# Fitting a minibinder to LSm5

Let's begin with the surface we are covering on our target, the U6 snRNA-associated Sm-like protein LSm5. It takes in a strand near the C-terminus, the sheet beside it, and the N-terminal tail with the helix that follows.

Here is the target: MAQSTVSNQSTLLPLELVDKCIGSRIHIIMKNDKEIVGTLLGFDDFVNMLLEDVTEYENTPEGRRITKLDQILLNGNNITMLVPGGDLPEAS

And here is the starting minibinder, 88 residues long: SYYYFIFLDGGIILVFPEDKVSLEKLRELYRNMENGNVTEEDIELIKEGLKENFKHSKKYKGLSDEEIEKLAEEALEELLEEIEREAQ

In silico complex, binder last:
Amino acid sequence: MAQSTVSNQSTLLPLELVDKCIGSRIHIIMKNDKEIVGTLLGFDDFVNMLLEDVTEYENTPEGRRITKLDQILLNGNNITMLVPGGDLPEAS
Amino acid sequence: SYYYFIFLDGGIILVFPEDKVSLEKLRELYRNMENGNVTEEDIELIKEGLKENFKHSKKYKGLSDEEIEKLAEEALEELLEEIEREAQ
């Protein structure tokens, strides 16, 4: 029998801390090194995330590419890290 | 007052206070877990991320530090078994 992937004690906090970020700016790091900054509108049980007012940052051989989007749905499988609020840069 | 989250397969989420660990270190941890090449330092980080997750769990409200440690050890053991199995 395949072992439980929702298992254990670590999944019993069903993203309550992430839920507190609904309505806030968040910074998301994706598996392909893209970074997304946007306002979190919601998420589902698979951690697919709906964001609005989005800025996407992508590093390419040609340089850093910045794309603005009104609304996107991110697939939870592509998310590596979630950084709520404001490690937005600008430290002197 | 903010936390970094690492999203792992199976719905496991590691939680770290933002001033305790750098994003760069957490990215390296994630890569090592994917590759199956987890170091002893990585194991300590995983355990800390699990403990922080349990600390914020309403189901485990009121547990002592020792009880949270035990839960994290059990969860860590299961996670390491999964990582080892996938490396085969």

The binder's first strand pairs with the target's, with backbone hydrogen bonds from binder Phe5 and Phe7 to target Leu82 and Thr80, respectively. Nothing here comes from an experiment; the structures and the effects on binding are all a model's predictions. Each step makes one swap in the template, our name for the best design so far.

## Along the target's tail and helix

We start with G10Y. Binder Gly10 sits in a loop and only grazes target Val6. A note on this swap: predicted binding stays about where it was. The tyrosine brushes target Val6 and Gln9, probably too lightly to bury much of its ring, and we keep glycine.

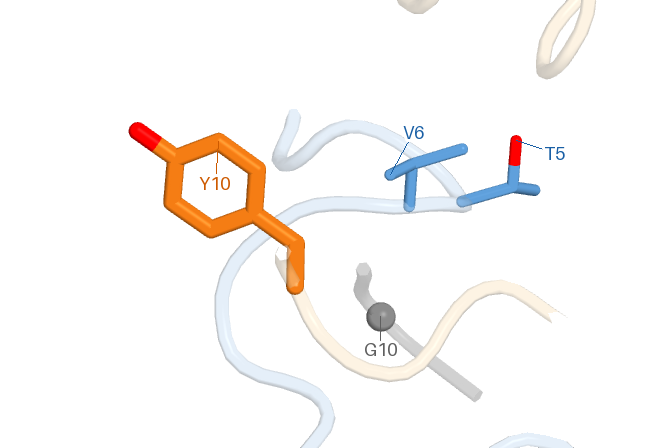
G10Y near target Thr5 and Val6, with the old side chain in gray, the new one in orange and target residues in blue. The close-ups each come from a single predicted structure, whose polar contacts are dashed; some don't hold up in repeat predictions, and the text doesn't count them.

In the binder's second helix, His56 rests against target Leu17. Following H56F, the binder is predicted to bind more weakly. Phenylalanine still meets Leu17, and binder Leu23 and Arg27 even gain contact with target Met81 and Ile29. The contacts don't explain the loss, though histidine's polarity may suit this spot. His56 stays.

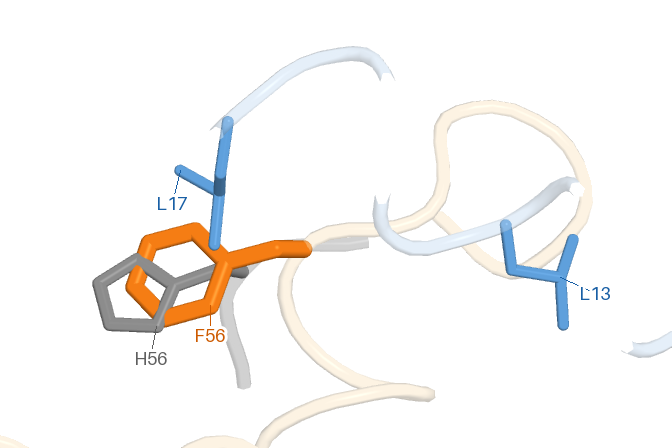
H56F beside target Leu13 and Leu17.

Leu50, in the same binder helix, has no lasting contact with the target. If we introduce L50F, what the model shows is roughly steady binding. The ring just reaches target Val6, while binder Ile13, Leu23 and Arg27 pick up target Pro14, Met81 and Ile29. Those additions apparently count for little, and the template is unchanged.

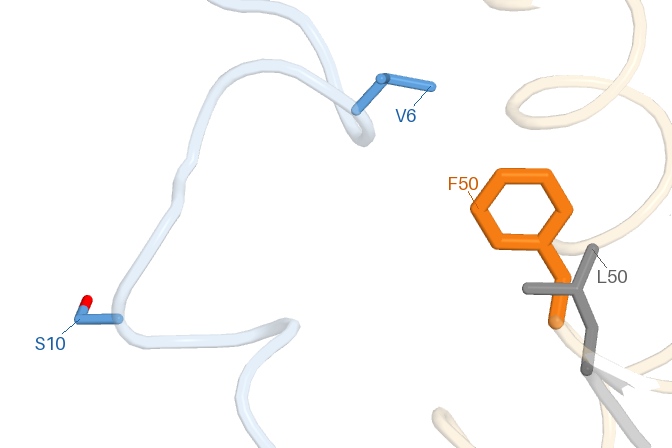
L50F with target Val6 and Ser10.

L50S makes that same unengaged leucine small and polar. It is worth a look because it hardly moves predicted binding. Serine finds no regular partner, although binder Phe7 gains target Leu13. With both a ring and a hydroxyl tolerated, this position seems peripheral to binding. We keep leucine.

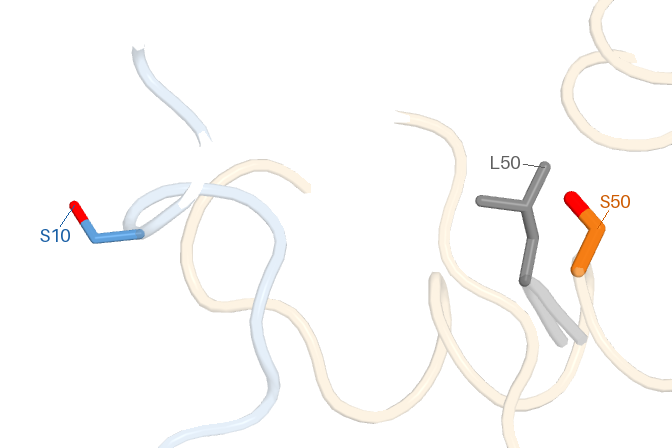
L50S near target Ser10.

Now I12K, on the binder's second strand, where Ile12 makes no consistent target contact. In this mutant, predicted binding is essentially preserved. Lysine skims target Asn8 and Leu12, and binder Leu23 and Arg27 again meet target Met81 and Ile29. The new charge forms no salt bridge to the target, which may be why it adds nothing. Isoleucine remains.

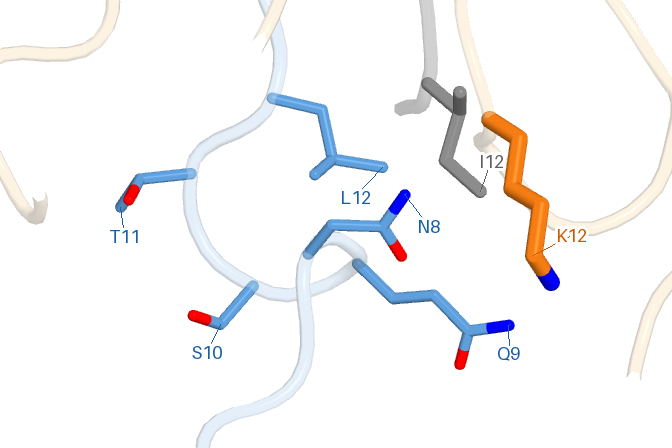
I12K along the target stretch from Asn8 to Leu12.

Ala75, in the binder's third helix, also lacks a steady partner on the target. Our note on A75L is that computed binding stays more or less put. Leucine just touches target Leu12, and binder Leu23 gains target Met81. The longer side chain probably buries too little to matter, so we leave it behind.

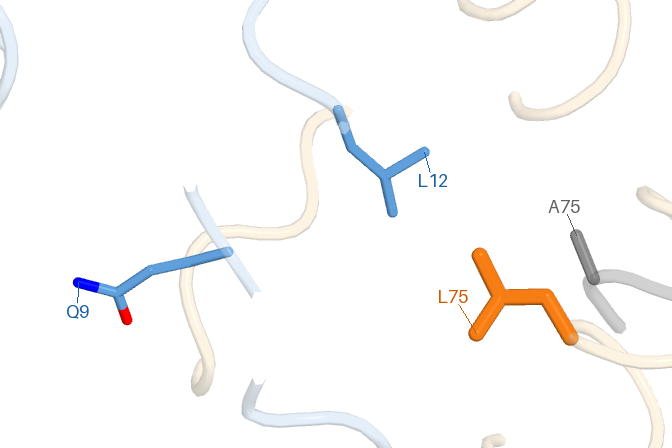
A75L near target Gln9 and Leu12.

Back on the binder's second strand, Ile13 has no persistent target contact. Following I13T, the binder is predicted to bind more strongly. Thr13 now lies against target Pro14. Threonine keeps the beta branching that suits a strand, and its smaller size may let the proline settle closer. This design becomes the template.

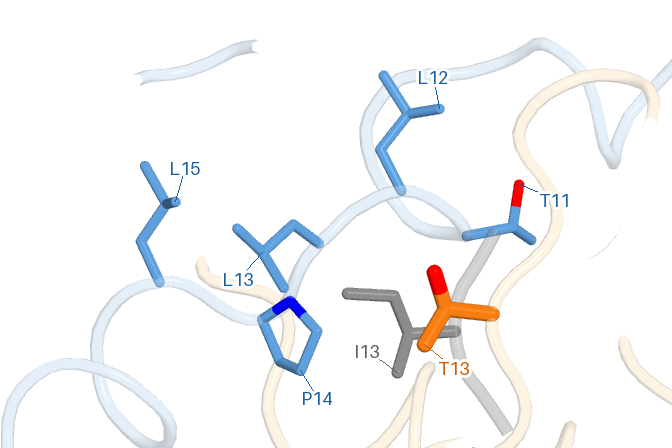
I13T beside target Thr11 through Leu15, including Pro14.

Further along that strand, binder Val15 also leans on target Pro14. If we introduce V15L, we see looser binding in the model. Leucine keeps Pro14 and adds target Leu17, while binder Tyr30 gains target Met81. So more contact need not mean a better fit: leucine may crowd the site, or support the strand less well. We keep valine.

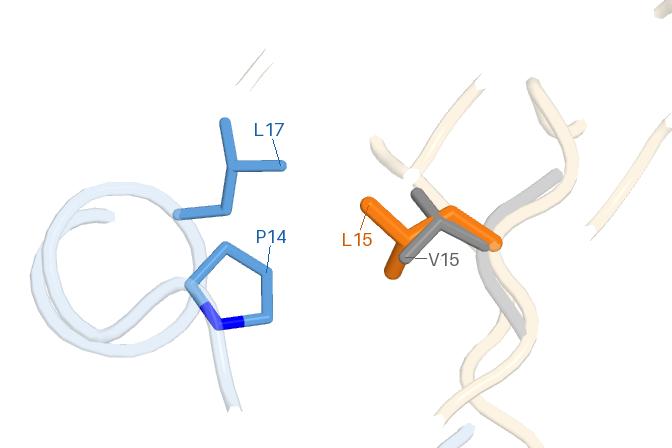
V15L with target Pro14 and Leu17.

S57L changes a binder loop serine that only brushes target Ser10. This swap deserves a look because it improves predicted binding. Leucine lies across target Leu12, Leu13 and Pro14, while binder Thr13 and Val15 lose their packing against that proline. Covering this nonpolar patch with a nonpolar side chain plausibly outweighs those losses. The template now carries I13T+S57L.

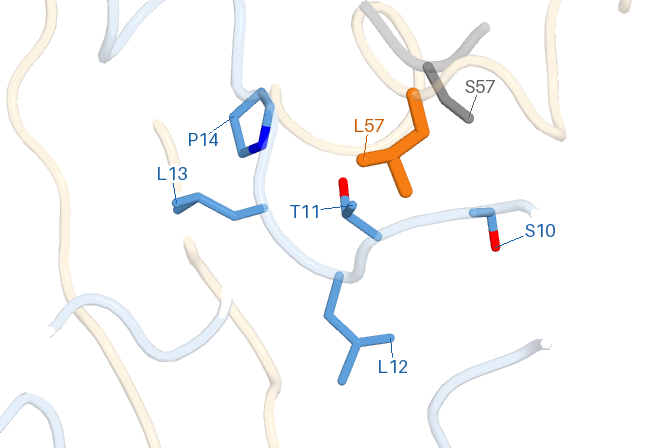
S57L alongside target Ser10, Thr11, Leu12, Leu13 and Pro14.

## The paired strands and the neighbouring sheet

In the binder's first helix, Leu26 sits against target Met81. Take mutant L26F: its predicted binding is greatly diminished. The ring touches target Met81 and Val83, and binder Thr13 regains target Pro14. My inference is that the space between helix and sheet suits leucine's shape and accepts a rigid ring poorly. Leu26 stays.

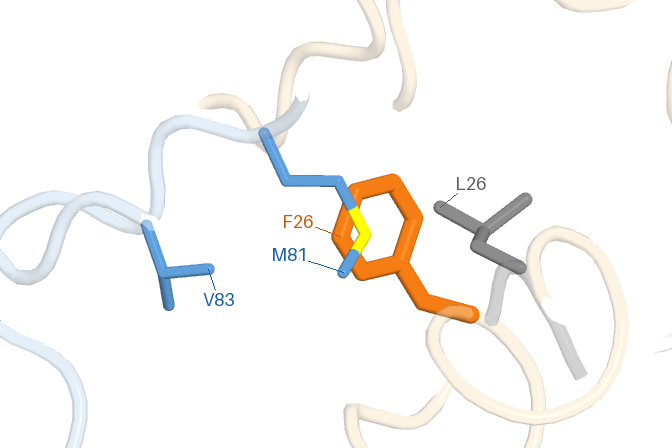
L26F with target Met81 and Val83.

Binder Ile6, on the first strand, contacts the same methionine. A note on I6V: modelled binding stays about level. Valine still reaches target Met81, and binder Phe7 and Leu23 add packing with target Thr80 and Ile29. Isoleucine's extra carbon looks dispensable, but with no gain the template keeps it.

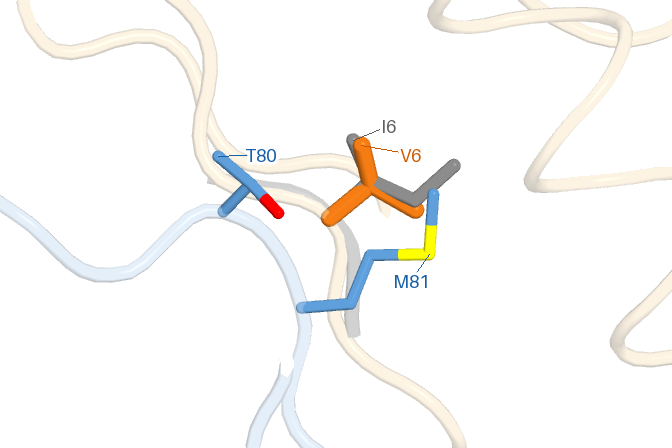
I6V beside target Thr80 and Met81.

On the same strand, binder Tyr4 rests on target Val83. Following Y4I, the binder is expected to hold the target more strongly. Isoleucine keeps that contact, while binder Tyr2 loses a hydrogen bond to target Ser24 and contact with target Gly85. The contacts alone don't account for the gain; perhaps a compact, beta-branched residue steadies the strand and fits the valine better. Our template becomes Y4I+I13T+S57L.

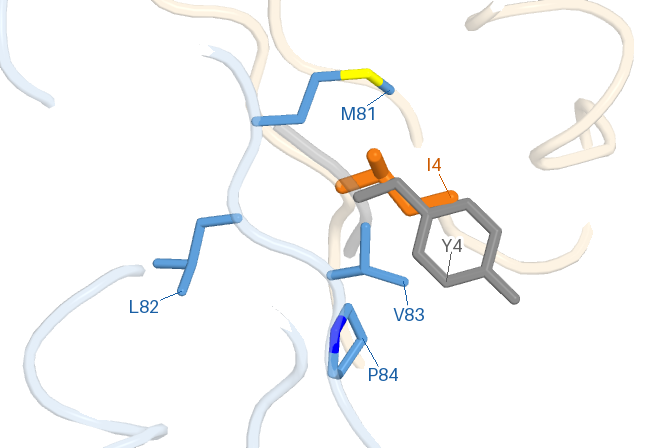
Y4I opposite target Met81, Leu82, Val83 and Pro84.

Arg27, in the binder's first helix, lies against target Ile29 and forms a salt bridge with target Glu35. If we introduce R27Y, the prediction is much looser binding. Tyrosine touches Ile29 and Met81 on the target, but the salt bridge is gone. Elsewhere, binder Tyr2 recovers its bond to target Ser24, and binder Ile4 and Val15 gain target Met81 and Pro14. None of this seems to replace the charge pair, so arginine stays.

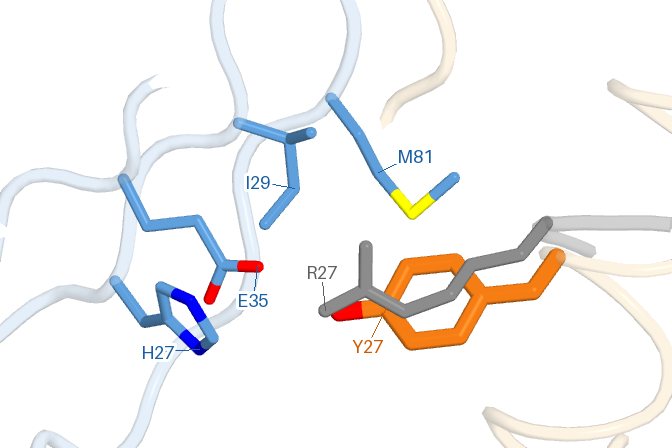
R27Y among target His27, Ile29, Glu35 and Met81.

## The rim of the interface

I12Y returns us to binder Ile12, which in the current template contacts target Val6. What is worth noticing is that the swap scarcely moves predicted binding. Tyrosine rests on target Leu12 instead, apparently an even trade. As the lysine suggested, this position seems permissive, and we retain isoleucine.

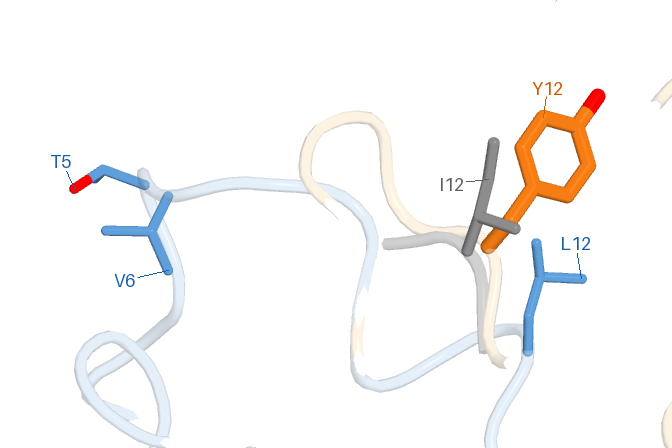
I12Y with target Thr5, Val6 and Leu12.

Binder Glu18 sits in a loop against target Pro84. In mutant E18M, computed binding is largely preserved. Methionine touches the same proline, suggesting that this contact needs only a stretch of side chain, with or without a charge. The template stands.

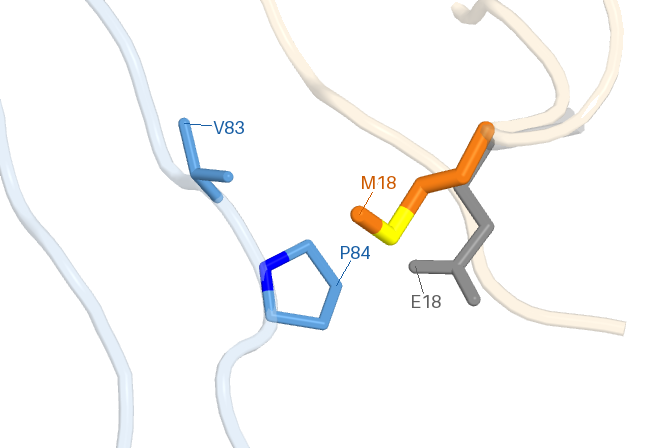
E18M near target Val83 and Pro84.

## Around target Met81 and Ile79

L26P revisits the binder leucine that rests on target Met81. The note here is that predicted binding goes down sharply. Proline still touches Met81, but the binder shifts on the target: its Phe54 gains target Ser10, and its Arg27 loses target Ile29. Proline lacks both leucine's reach and the backbone hydrogen a helix uses, so it probably disturbs how this helix sits. We discard the swap.

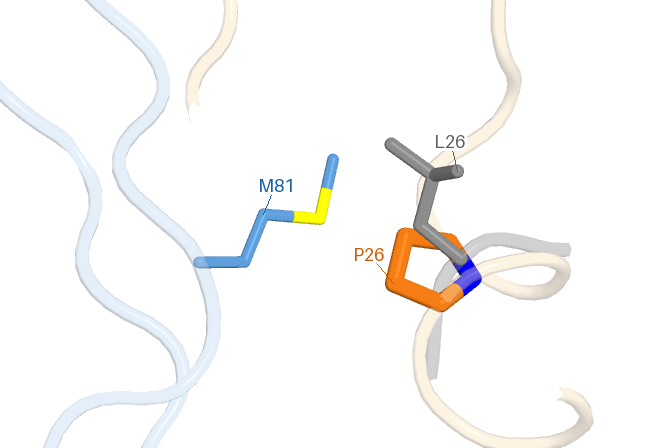
L26P at target Met81, with the old binder superimposed on the new pose.

L26W puts the largest side chain in place of that leucine on target Met81. Following this swap, the binder is predicted to bind far more weakly. Tryptophan keeps the methionine contact, and binder Phe7 and Val15 gain packing with target Thr80 and Pro14, but binder Arg27 again leaves target Ile29. Phenylalanine, proline and tryptophan all touch Met81, so what seems to matter is leucine's particular fit. We keep it.

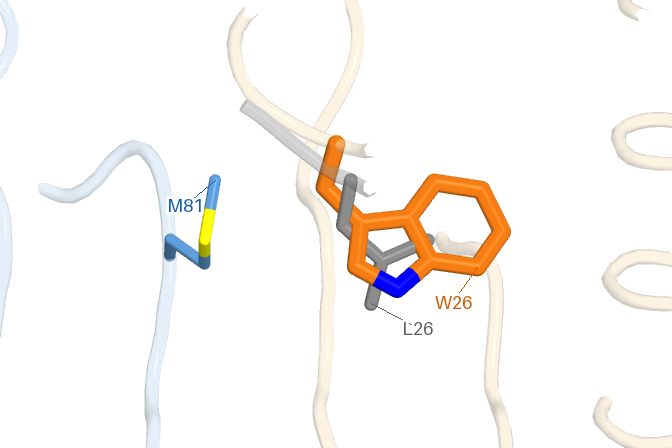
L26W beside target Met81.

On the binder's first strand, Phe7 nestles among target Leu13, Val47, Ile79 and Leu82, with its backbone bonded to target Thr80. If we introduce F7N, the model gives us far looser binding. Asparagine keeps the backbone bond and adds a hydrogen bond to the backbone of Ile79, but the ring's packing disappears. Binder Tyr2 gains target Cys21 and Ser24, binder Phe5 gains target Leu13, and binder Arg27 loses target Ile29. A polar bond probably cannot pay for vacating a hydrophobic pocket, and Phe7 stays.

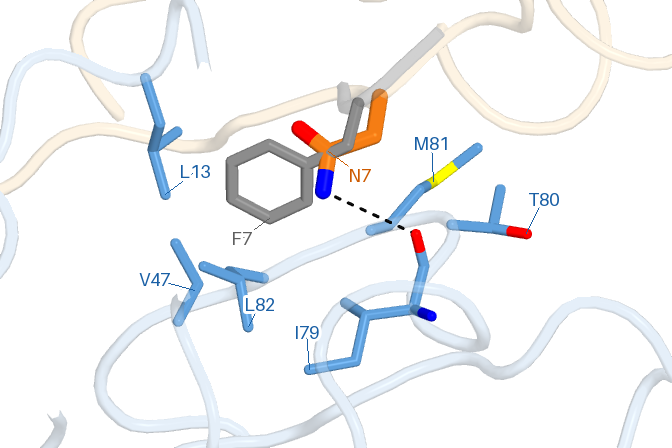
F7N among target Leu13, Val47 and Ile79 through Leu82.

## The interface as a whole

The best design is Y4I+I13T+S57L. It is predicted to bind far better than the start, and its interface is modelled with confidence.

Here is its sequence: SYYIFIFLDGGITLVFPEDKVSLEKLRELYRNMENGNVTEEDIELIKEGLKENFKHLKKYKGLSDEEIEKLAEEALEELLEEIEREAQ

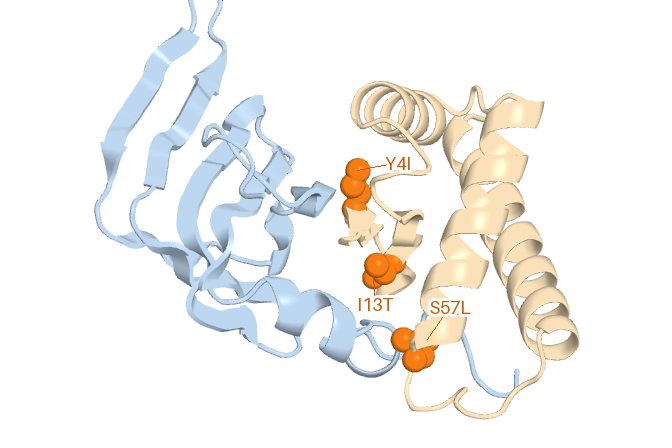
The final complex, with the target in pale blue, the binder in pale orange and the side chains that differ from the start as orange spheres.

So what does LSm5 want from a binder? The predictions favor a strand paired with target Thr80 and Leu82 and lined with nonpolar side chains. On the binder, that means Phe7 in its pocket, isoleucine at position 4 against target Val83, and isoleucine or valine at position 6. Binder Phe5 is also well packed, though no swap tests it. Over the sheet, they favor binder Leu26 on target Met81 and binder Arg27 paired with target Glu35. Toward the target's N-terminus, they favor binder Leu57 on target Leu12 and Leu13, along with threonine at binder position 13, although its contact with target Pro14 does not persist.

Binder positions 10, 12, 18, 50 and 75 look indifferent to the swaps tried. The predictions argue most strongly against a ring or proline at binder position 26, trading away the charge at 27, or a small polar residue at 7, and they also disfavor leucine at 15 and phenylalanine at 56. All of those swaps bring new contacts somewhere, so judge a side chain by how its shape and chemistry suit the site, as well as by what it touches.